# Fitting a helical minibinder to a cupin protein

The target is a cupin type-2 domain-containing protein. Its binding site is mostly loops, joined by a short helix and a strand. The binder has 71 residues and meets the site chiefly through its second and third helices.

Target sequence: MKRRSFLKSAATAFPLALTPSFAFATTHLSDPVSKEAMIVPAGHDRLDETHPGFGGLEFKVLTRETNGNLFVIEHANAVHGGPPLHLHLEQEEWFYVIEGEFLFQIGDKQVKLGPGESALGPRRVPHAFAVTGRTPGRMIIAFSPAGSMEEFFRGASSPQQSAAYYRKHGMELLGPPLNGT

Starting binder: SVEAIIASMKSMTLEELWELWKKYKRKLASALAAGASDAELDDIERILDVAQYYMYKRMLSEDSEEERRRQ

Predicted complex (target, then binder):
């Protein structure tokens, strides 16, 4: 009996006192595309699609799910080599190594990264990576803002990857791929 | 032979190089899973390295041809 009356009194008193301050805090926030949790199991693509470009990709966060703020892929079972040297005009690109070893070039820095290590390729800074050694690689790659990177990777499984294709998707080709030795 | 495959790449189009690259990426993945010898892995990796180089060169050539047409 007494426990229930305390709960009712406490609940009615708090909401009204806090609304003005909370309203100021939220006036500049965008609503989410969905309120549902978006869960992707290990080894799965967000839509269970096959993306054979670059040796196999899994899309983890889609552009439309974040109103264009974020696009995330996993480079799964990556072997030997990597993309040509390039930059993104408007995207920060983040890398997180899960398995294997990757050689990175970011600006003038060349570094080998292993499991648990990460790197940021800032916009307008040239970068490339390559899987090194004979252990297959796996890493997360995130783009913020997404731009048209999702469309770029959907087309990466076709021979339309010219320098013009890179420029269409906000990138510039700058040099050959790193060797995976 | 590896040398014959590499020599043929000089005359390949970007589409042909891309198909060859996909083929050898699959061969490498299979060979790694099967525990292939270092010599076999070296050969596949050489083919992939040269293919990626020529793919990059073709990507530039197509851009240069497109630029000339626009002028």
């Amino acid at each position: 009996m007494k426990r229930r009356s305390f709960l009712k009194s406490a609940a009615t008193a708090f909401p009204l006192a806090l609304t003005p301050s909370f309203a100021f805090a939220t006036t500049h926030l965008s609503d989410p595309v969905s309120k549902e949790a978006m869960i992707v199991p290990a080894g799965h693509d967000r839509l269970d699609e096959t993306h054979p470009g670059f040796g196999g990709l899994e899309f983890k966060v889609l552009t439309r799910e974040t109103n264009g703020n974020l696009f995330v892929i996993e480079h799964a079972n990556a072997v030997h080599g990597g993309p040509p040297l390039h930059l993104h005009l408007e995207q920060e690109e983040w890398f997180y190594v899960i398995e294997g070893e990757f050689l990175f070039q970011i600006g003038d820095k060349q570094v080998k990264l292993g499991p648990g290590e990460s790197a940021l390729g800032p916009r307008r800074v040239p970068h490339a990576f390559a899987v090194t050694g004979r252990t297959p690689g796996r890493m997360i790659i995130a783009f913020s803002p997404a731009g048209s990177m999702e469309e770029f990777f959907r087309g990466a499984s076709s021979p339309q990857q010219s320098a013009a294709y890179y420029r269409k998707h906000g990138m510039e080709l700058l040099g050959p791929p790193l060797n995976g030795t | 032979s590896v040398e014959a495959i590499i020599a043929s790449m000089k005359s390949m189009t970007l589409e042909e190089l891309w198909e060859l690259w996909k083929k050898y990426k699959r061969k490498l993945a299979s060979a790694l899973a099967a525990g292939a010898s270092d010599a076999e892995l070296d050969d596949i990796e050489r083919i992939l390295d040269v293919a990626q180089y020529y793919m990059y060169k073709r990507m530039l050539s197509e851009d240069s041809e497109e630029e000339r047409r626009r002028q």

Every structure and binding outcome here is computed, not measured. Each variant carries binder substitutions and is compared with the reference, the best design so far. Substitutions carry forward only when a variant becomes the reference.

## The H80 loop and the helix around R167

Problem: Binder L32 rests on target V79 and R134, and D49 hydrogen-bonds to target H80. If the binder carries L32E+D49Y, does binding strengthen?

Solution: No, it is predicted to weaken greatly. No reliable complex emerges, perhaps because charge replaces a nonpolar contact or tyrosine crowds H80.

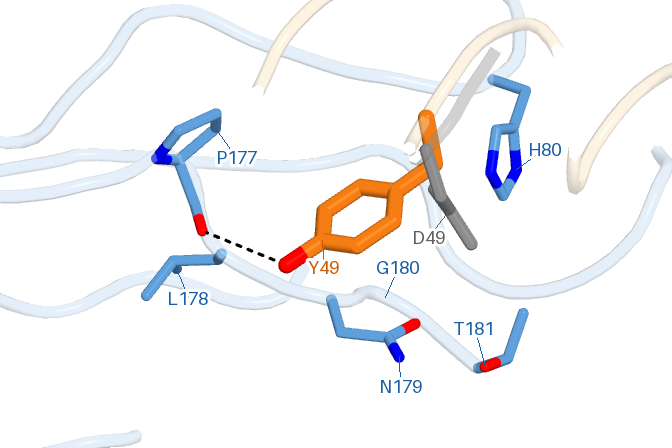
D49Y near target H80 and N179, with the old side chain gray, the new one orange and target residues blue. Here and below, any dashes link polar atoms that lie close in one sampled model; only those that persist from model to model count as bonds in the text.

Problem: Binder W18 covers target S157–P159, M59 contacts target Q161, S162, Y166 and L173, and E66 grazes target A164. Should we expect W18Q+M59L+E66V to improve the binder?

Solution: No, expect a decline. Q18 and V66 make no lasting contact, and L59 reaches target Q160 but loses Y166 and L173. Reduced nonpolar packing is a plausible cause.

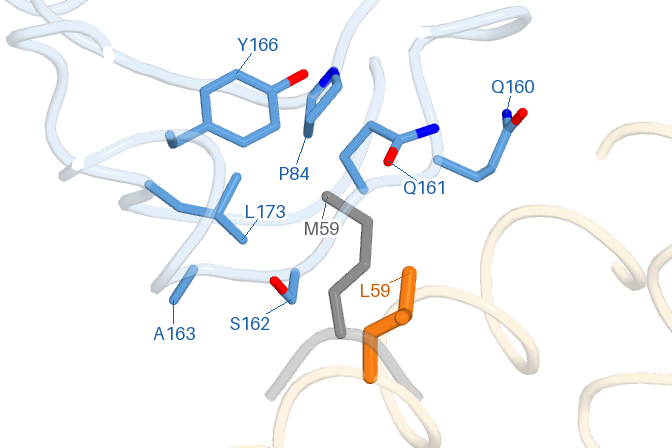
M59L near target Q161, Y166 and L173.

Problem: Binder D63 touches target A163 and forms a salt bridge with R167, while binder E66 brushes target A164. Might D63L+E66Y bind more poorly?

Solution: Yes, poorer binding is expected. L63 keeps A163, and Y66 finds no steady partner. Leaving R167 without that acidic neighbor may be the cost.

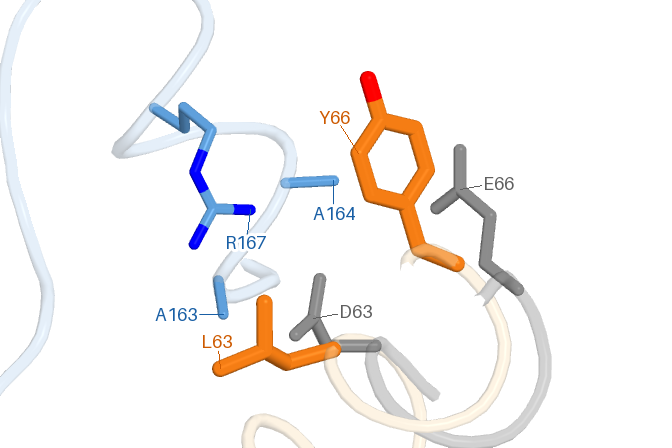
D63L+E66Y near target A163, A164 and R167.

Problem: Binder L48 touches target H80, Q52 meets target P177, and Y56 lies on target G175 and P176, hydrogen-bonding to the G175 backbone. Should I prioritize L48W+Q52E+Y56L?

Solution: No; predicted binding falls sharply. The binder has no dependable placement. Leucine lacks tyrosine's ring and hydroxyl, but any of the three substitutions could be responsible.

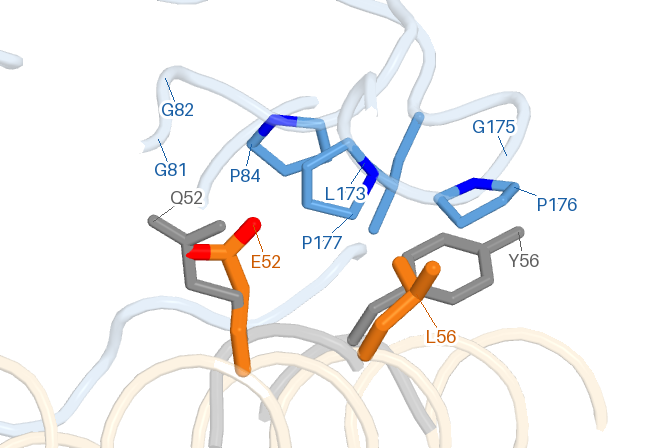
Q52E+Y56L near target G175, P176 and P177.

Problem: Binder L14 and E15 sit by target P159, while E45 touches target H80 and pairs with R134. What happens with L14W+E15W+E45Q?

Solution: Predicted binding deteriorates severely, with no convincing complex. Two bulky tryptophans may fit poorly beside P159, though no contacts confirm this.

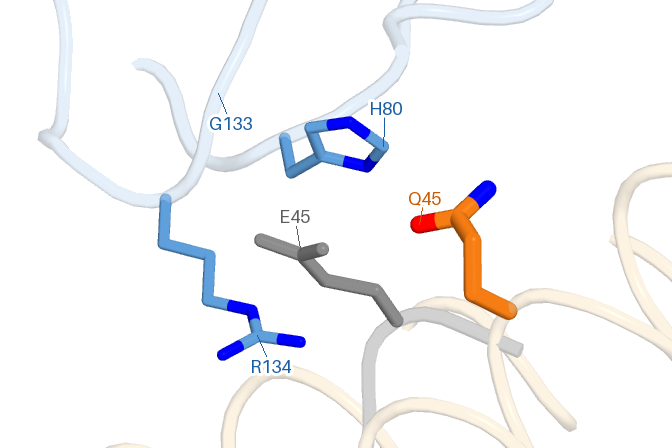
E45Q near target H80, G133 and R134.

Problem: Binder K25 hydrogen-bonds to the target backbone at V79 and H80, Q52 touches target P177, and D63 pairs with target R167. Would K25M+Q52T+D63S strengthen binding?

Solution: No, modelled binding is much weaker. M25 keeps V79, T52 only skims P177, and S63 touches target A163. The lost hydrogen bonds and salt bridge may together explain the drop.

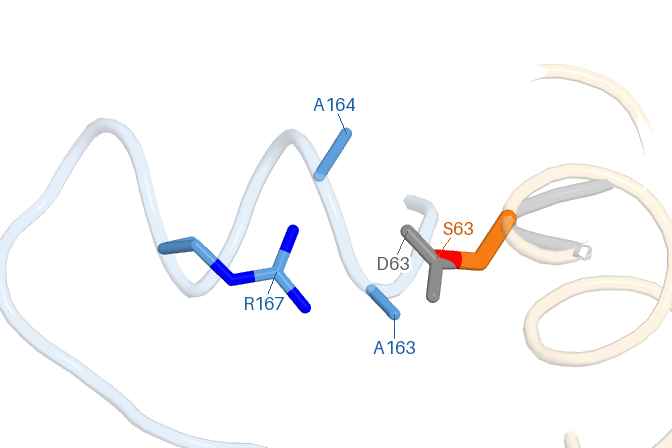
D63S near target A163 and R167.

Problem: Binder D38 pairs with target R134, and D49 hydrogen-bonds to target H80. If we introduce D38E+D49G, should the binder improve?

Solution: No, expect a steep decline. E38 keeps the salt bridge, but G49 loses H80. Glycine, which has no side chain and tends to destabilize helices, is the likelier cause.

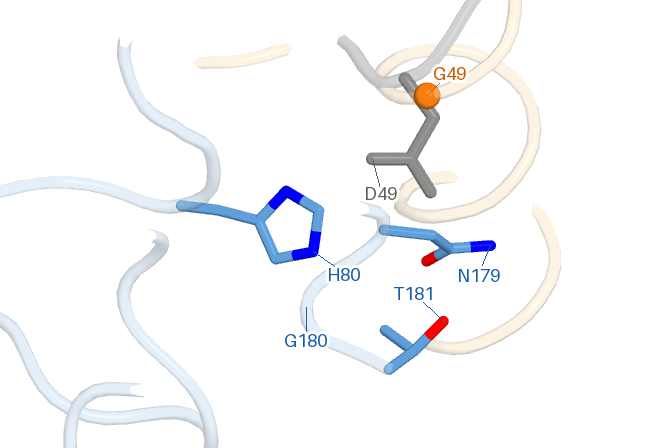
D49G near target H80 and N179.

## The R134 and P159 loops

Problem: Binder L41 leans on target R134, D42 pairs with it, and M59 nestles against target Y166 and L173. Might L41E+D42Y+M59Y bind more poorly?

Solution: Yes, far poorer binding is expected, and the bound arrangement is uncertain. Y42 cannot form a salt bridge, and Y59 may be too bulky for the space methionine fills.

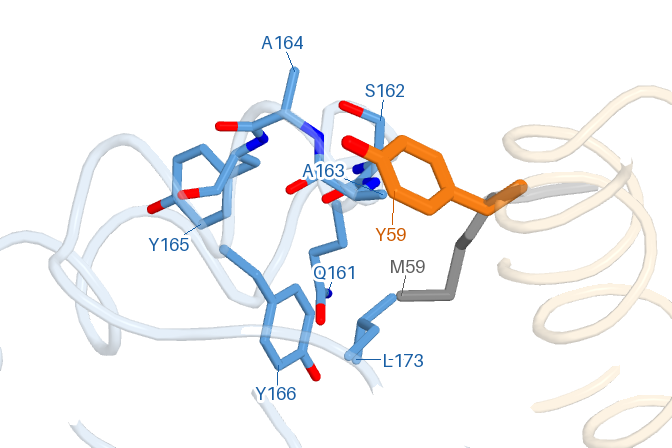
M59Y, laid onto the reference's pose, near target Q161, Y166 and L173.

Problem: Binder W21 touches target F54, L41 touches target R134, and E45 contacts target H80 and pairs with R134. Should I prioritize W21E+L41F+E45K?

Solution: Yes; predicted binding rises, and this becomes the reference. F41 lies against R134, K45 keeps H80 without the salt bridge, and E21 has no steady contact. Binder Q52 gains a hydrogen bond to the H80 backbone as K25 loses its own. An aromatic ring may suit arginine's flat, charged end, but its contribution is not isolated.

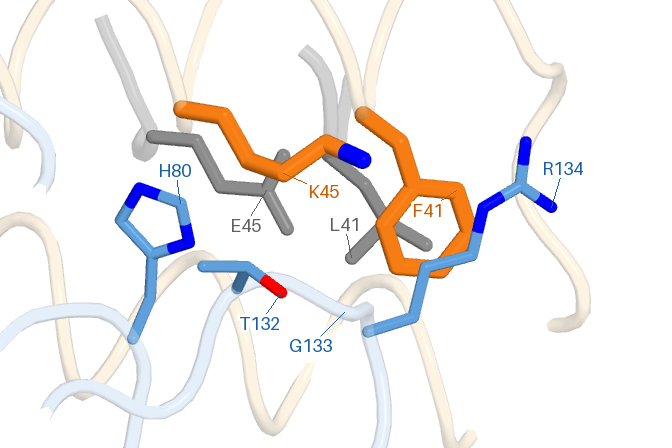
L41F+E45K near target H80 and R134.

Problem: Binder L14 grazes target P159 and Q161, and W18 contacts target S157 and P159. What happens with L14M+W18M?

Solution: Binding is predicted to improve, making this the reference. M14 settles on P159, and M18 spans target S157, S158 and P159. Flexible side chains may follow this loop more closely.

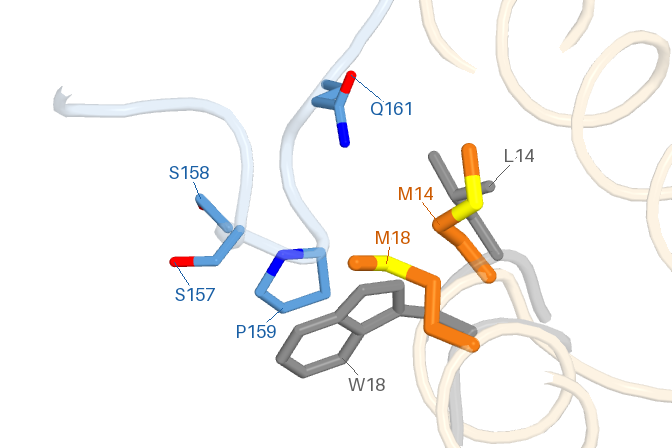
L14M+W18M near target S157, S158 and P159.

## The G175 strand and neighboring loops

Problem: Binder F41 rests on target R134, and E62 brushes target P159, Q161 and S162. Binder Y56 covers target P84, L173 and G175–P177. Would F41Q+Y56L+E62Y strengthen binding?

Solution: No, computed binding weakens greatly. Q41 hardly reaches R134, L56 keeps only L173 and P176, and Y62 touches S162. Losing two well-packed rings probably outweighs that contact.

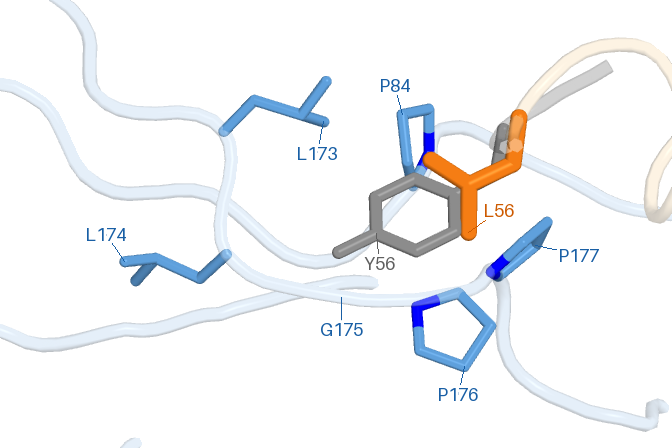
Y56L near target P84, L173 and P176.

Problem: Binder D38 and F41 engage target R134, and Y56 hydrogen-bonds to target G175. Should we expect improvement from D38E+F41E+Y56I?

Solution: No, expect a decline. Both glutamates pair with R134, and I56 retains most packing without the hydrogen bond. The binder shifts, and helix 2 loses contacts with target S157 and P159, which extra salt bridges apparently cannot offset.

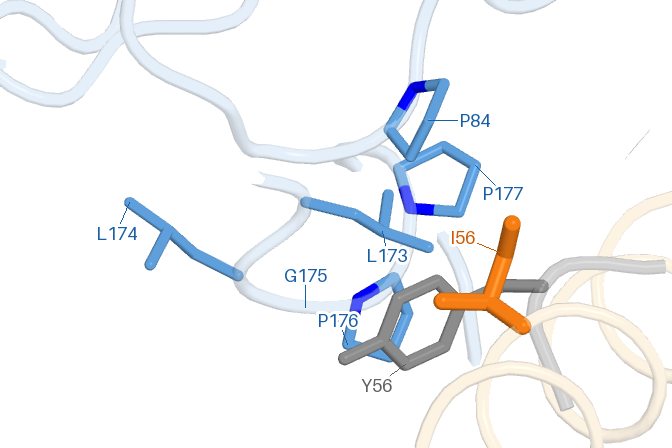
Y56I near target P84, G175 and P176.

Problem: Binder M14 contacts target P159, and E62 skims target P159, Q161 and S162. Might M14L+E62L bind more poorly?

Solution: No; predicted binding is similar, and the reference stays. Both leucines reproduce the earlier contacts, suggesting some tolerance at these positions.

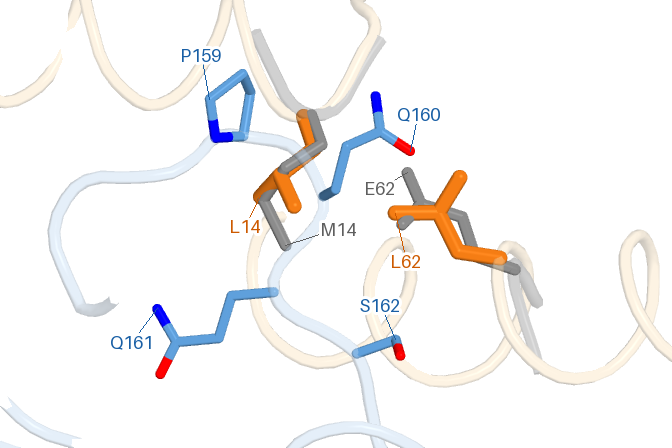
M14L+E62L near target P159, Q161 and S162.

## The surface around H80 and G133

Problem: Binder L48 touches target H80, Q52 hydrogen-bonds to its backbone, and D63 pairs with target R167. Should I prioritize L48I+Q52F+D63S?

Solution: No; modelled binding falls steeply. I48 keeps H80, F52 meets target G81, and S63 makes only glancing contacts. Losing both polar links is a likely reason.

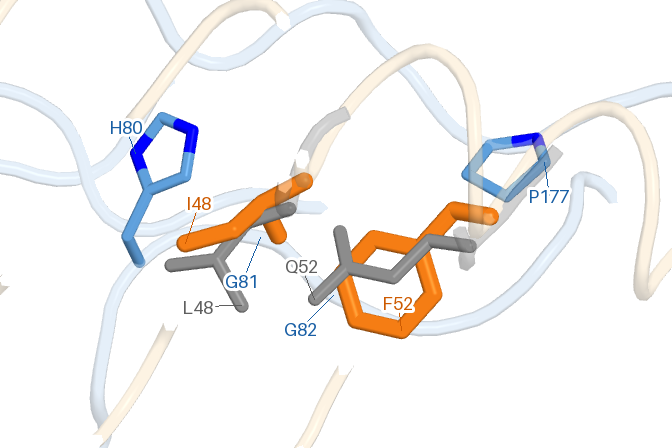
L48I+Q52F near target H80 and G81.

Problem: Binder M14 touches target P159, K45 rests on target H80 near the like-charged R134, and D63 pairs with target R167. What happens with M14L+K45M+D63T?

Solution: Predicted binding improves, and this becomes the reference. M45 fits against target H80, G133 and R134, and binder L28 and L32 also gain R134. L14 contacts target P159 and Q161. T63 disengages, while binder E67 reaches target A164. Exchanging charge repulsion for packing plausibly helps, though three substitutions arrive together.

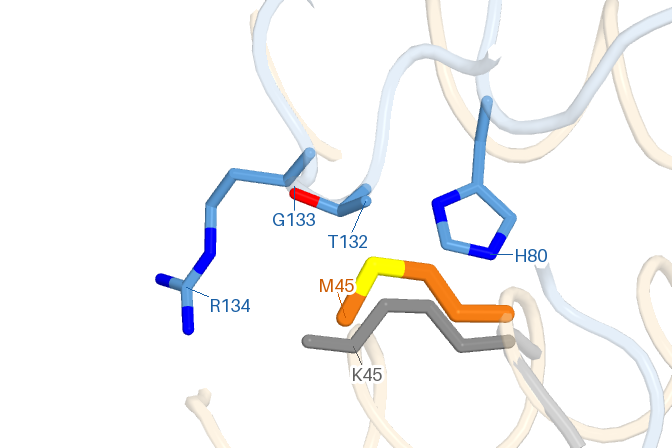
K45M near target H80, G133 and R134.

Problem: Binder M45 contacts target H80, G133 and R134, and E62 grazes target S162. If the binder carries M45R+E62L, does binding strengthen?

Solution: No, it is predicted to weaken greatly. R45 contacts target H80 and T181 but puts positive charge beside R134, which loses binder L28 and L32. L62 touches S162. Since E62L appears in an earlier neutral variant, repulsion is the likelier explanation.

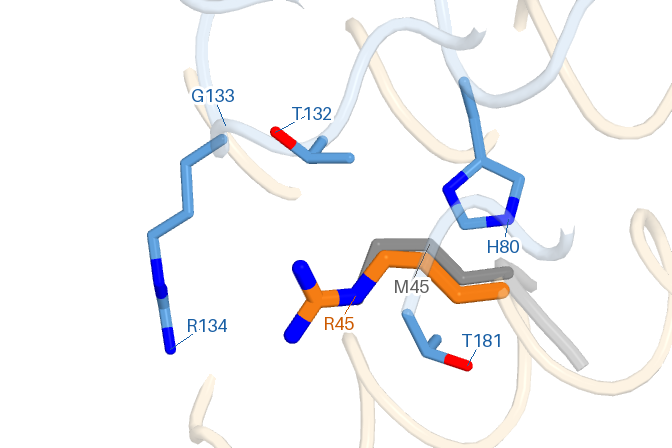
M45R near target H80, R134 and T181.

## The whole interface

The best design carries W18M+W21E+L41F+E45M+D63T relative to the start and is predicted to bind far better, with a confidently modelled interface.

Final binder: SVEAIIASMKSMTLEELMELEKKYKRKLASALAAGASDAEFDDIMRILDVAQYYMYKRMLSETSEEERRRQ

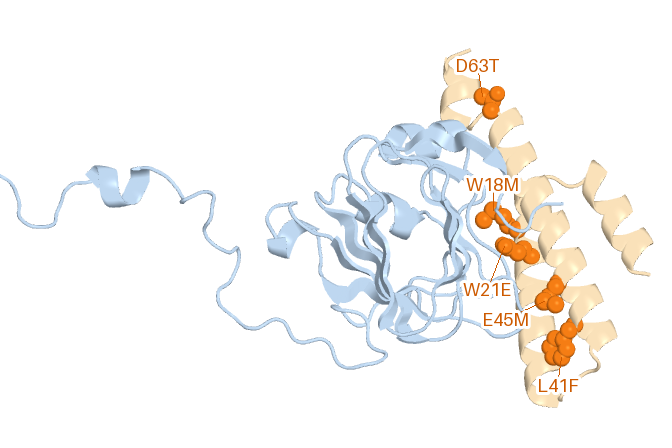
The final complex, with the target pale blue, the binder pale orange and side chains that differ from the start as orange spheres.

The predictions favor surrounding target R134 with an acid at binder position 38, an aromatic ring at 41 and nonpolar side chains at 28, 32 and 45. At target H80, they favor packing from binder L48 and hydrogen bonds from D49 and Q52. Binder Y56 supplies a broad ring over target G175–P177, and flexible M59 reaches target Y166 and L173. The target's P159 loop suits leucine or methionine at binder position 14, with methionine at 18. Target R167 appears to want an acidic partner, whether binder D63 or, as in the final design, E67.

Because substitutions come in groups, these preferences are inferences. They argue against positive charge at binder position 45 in place of methionine, glycine or tyrosine at 49, smaller aliphatic residues at 56, and replacing Q52 or M59.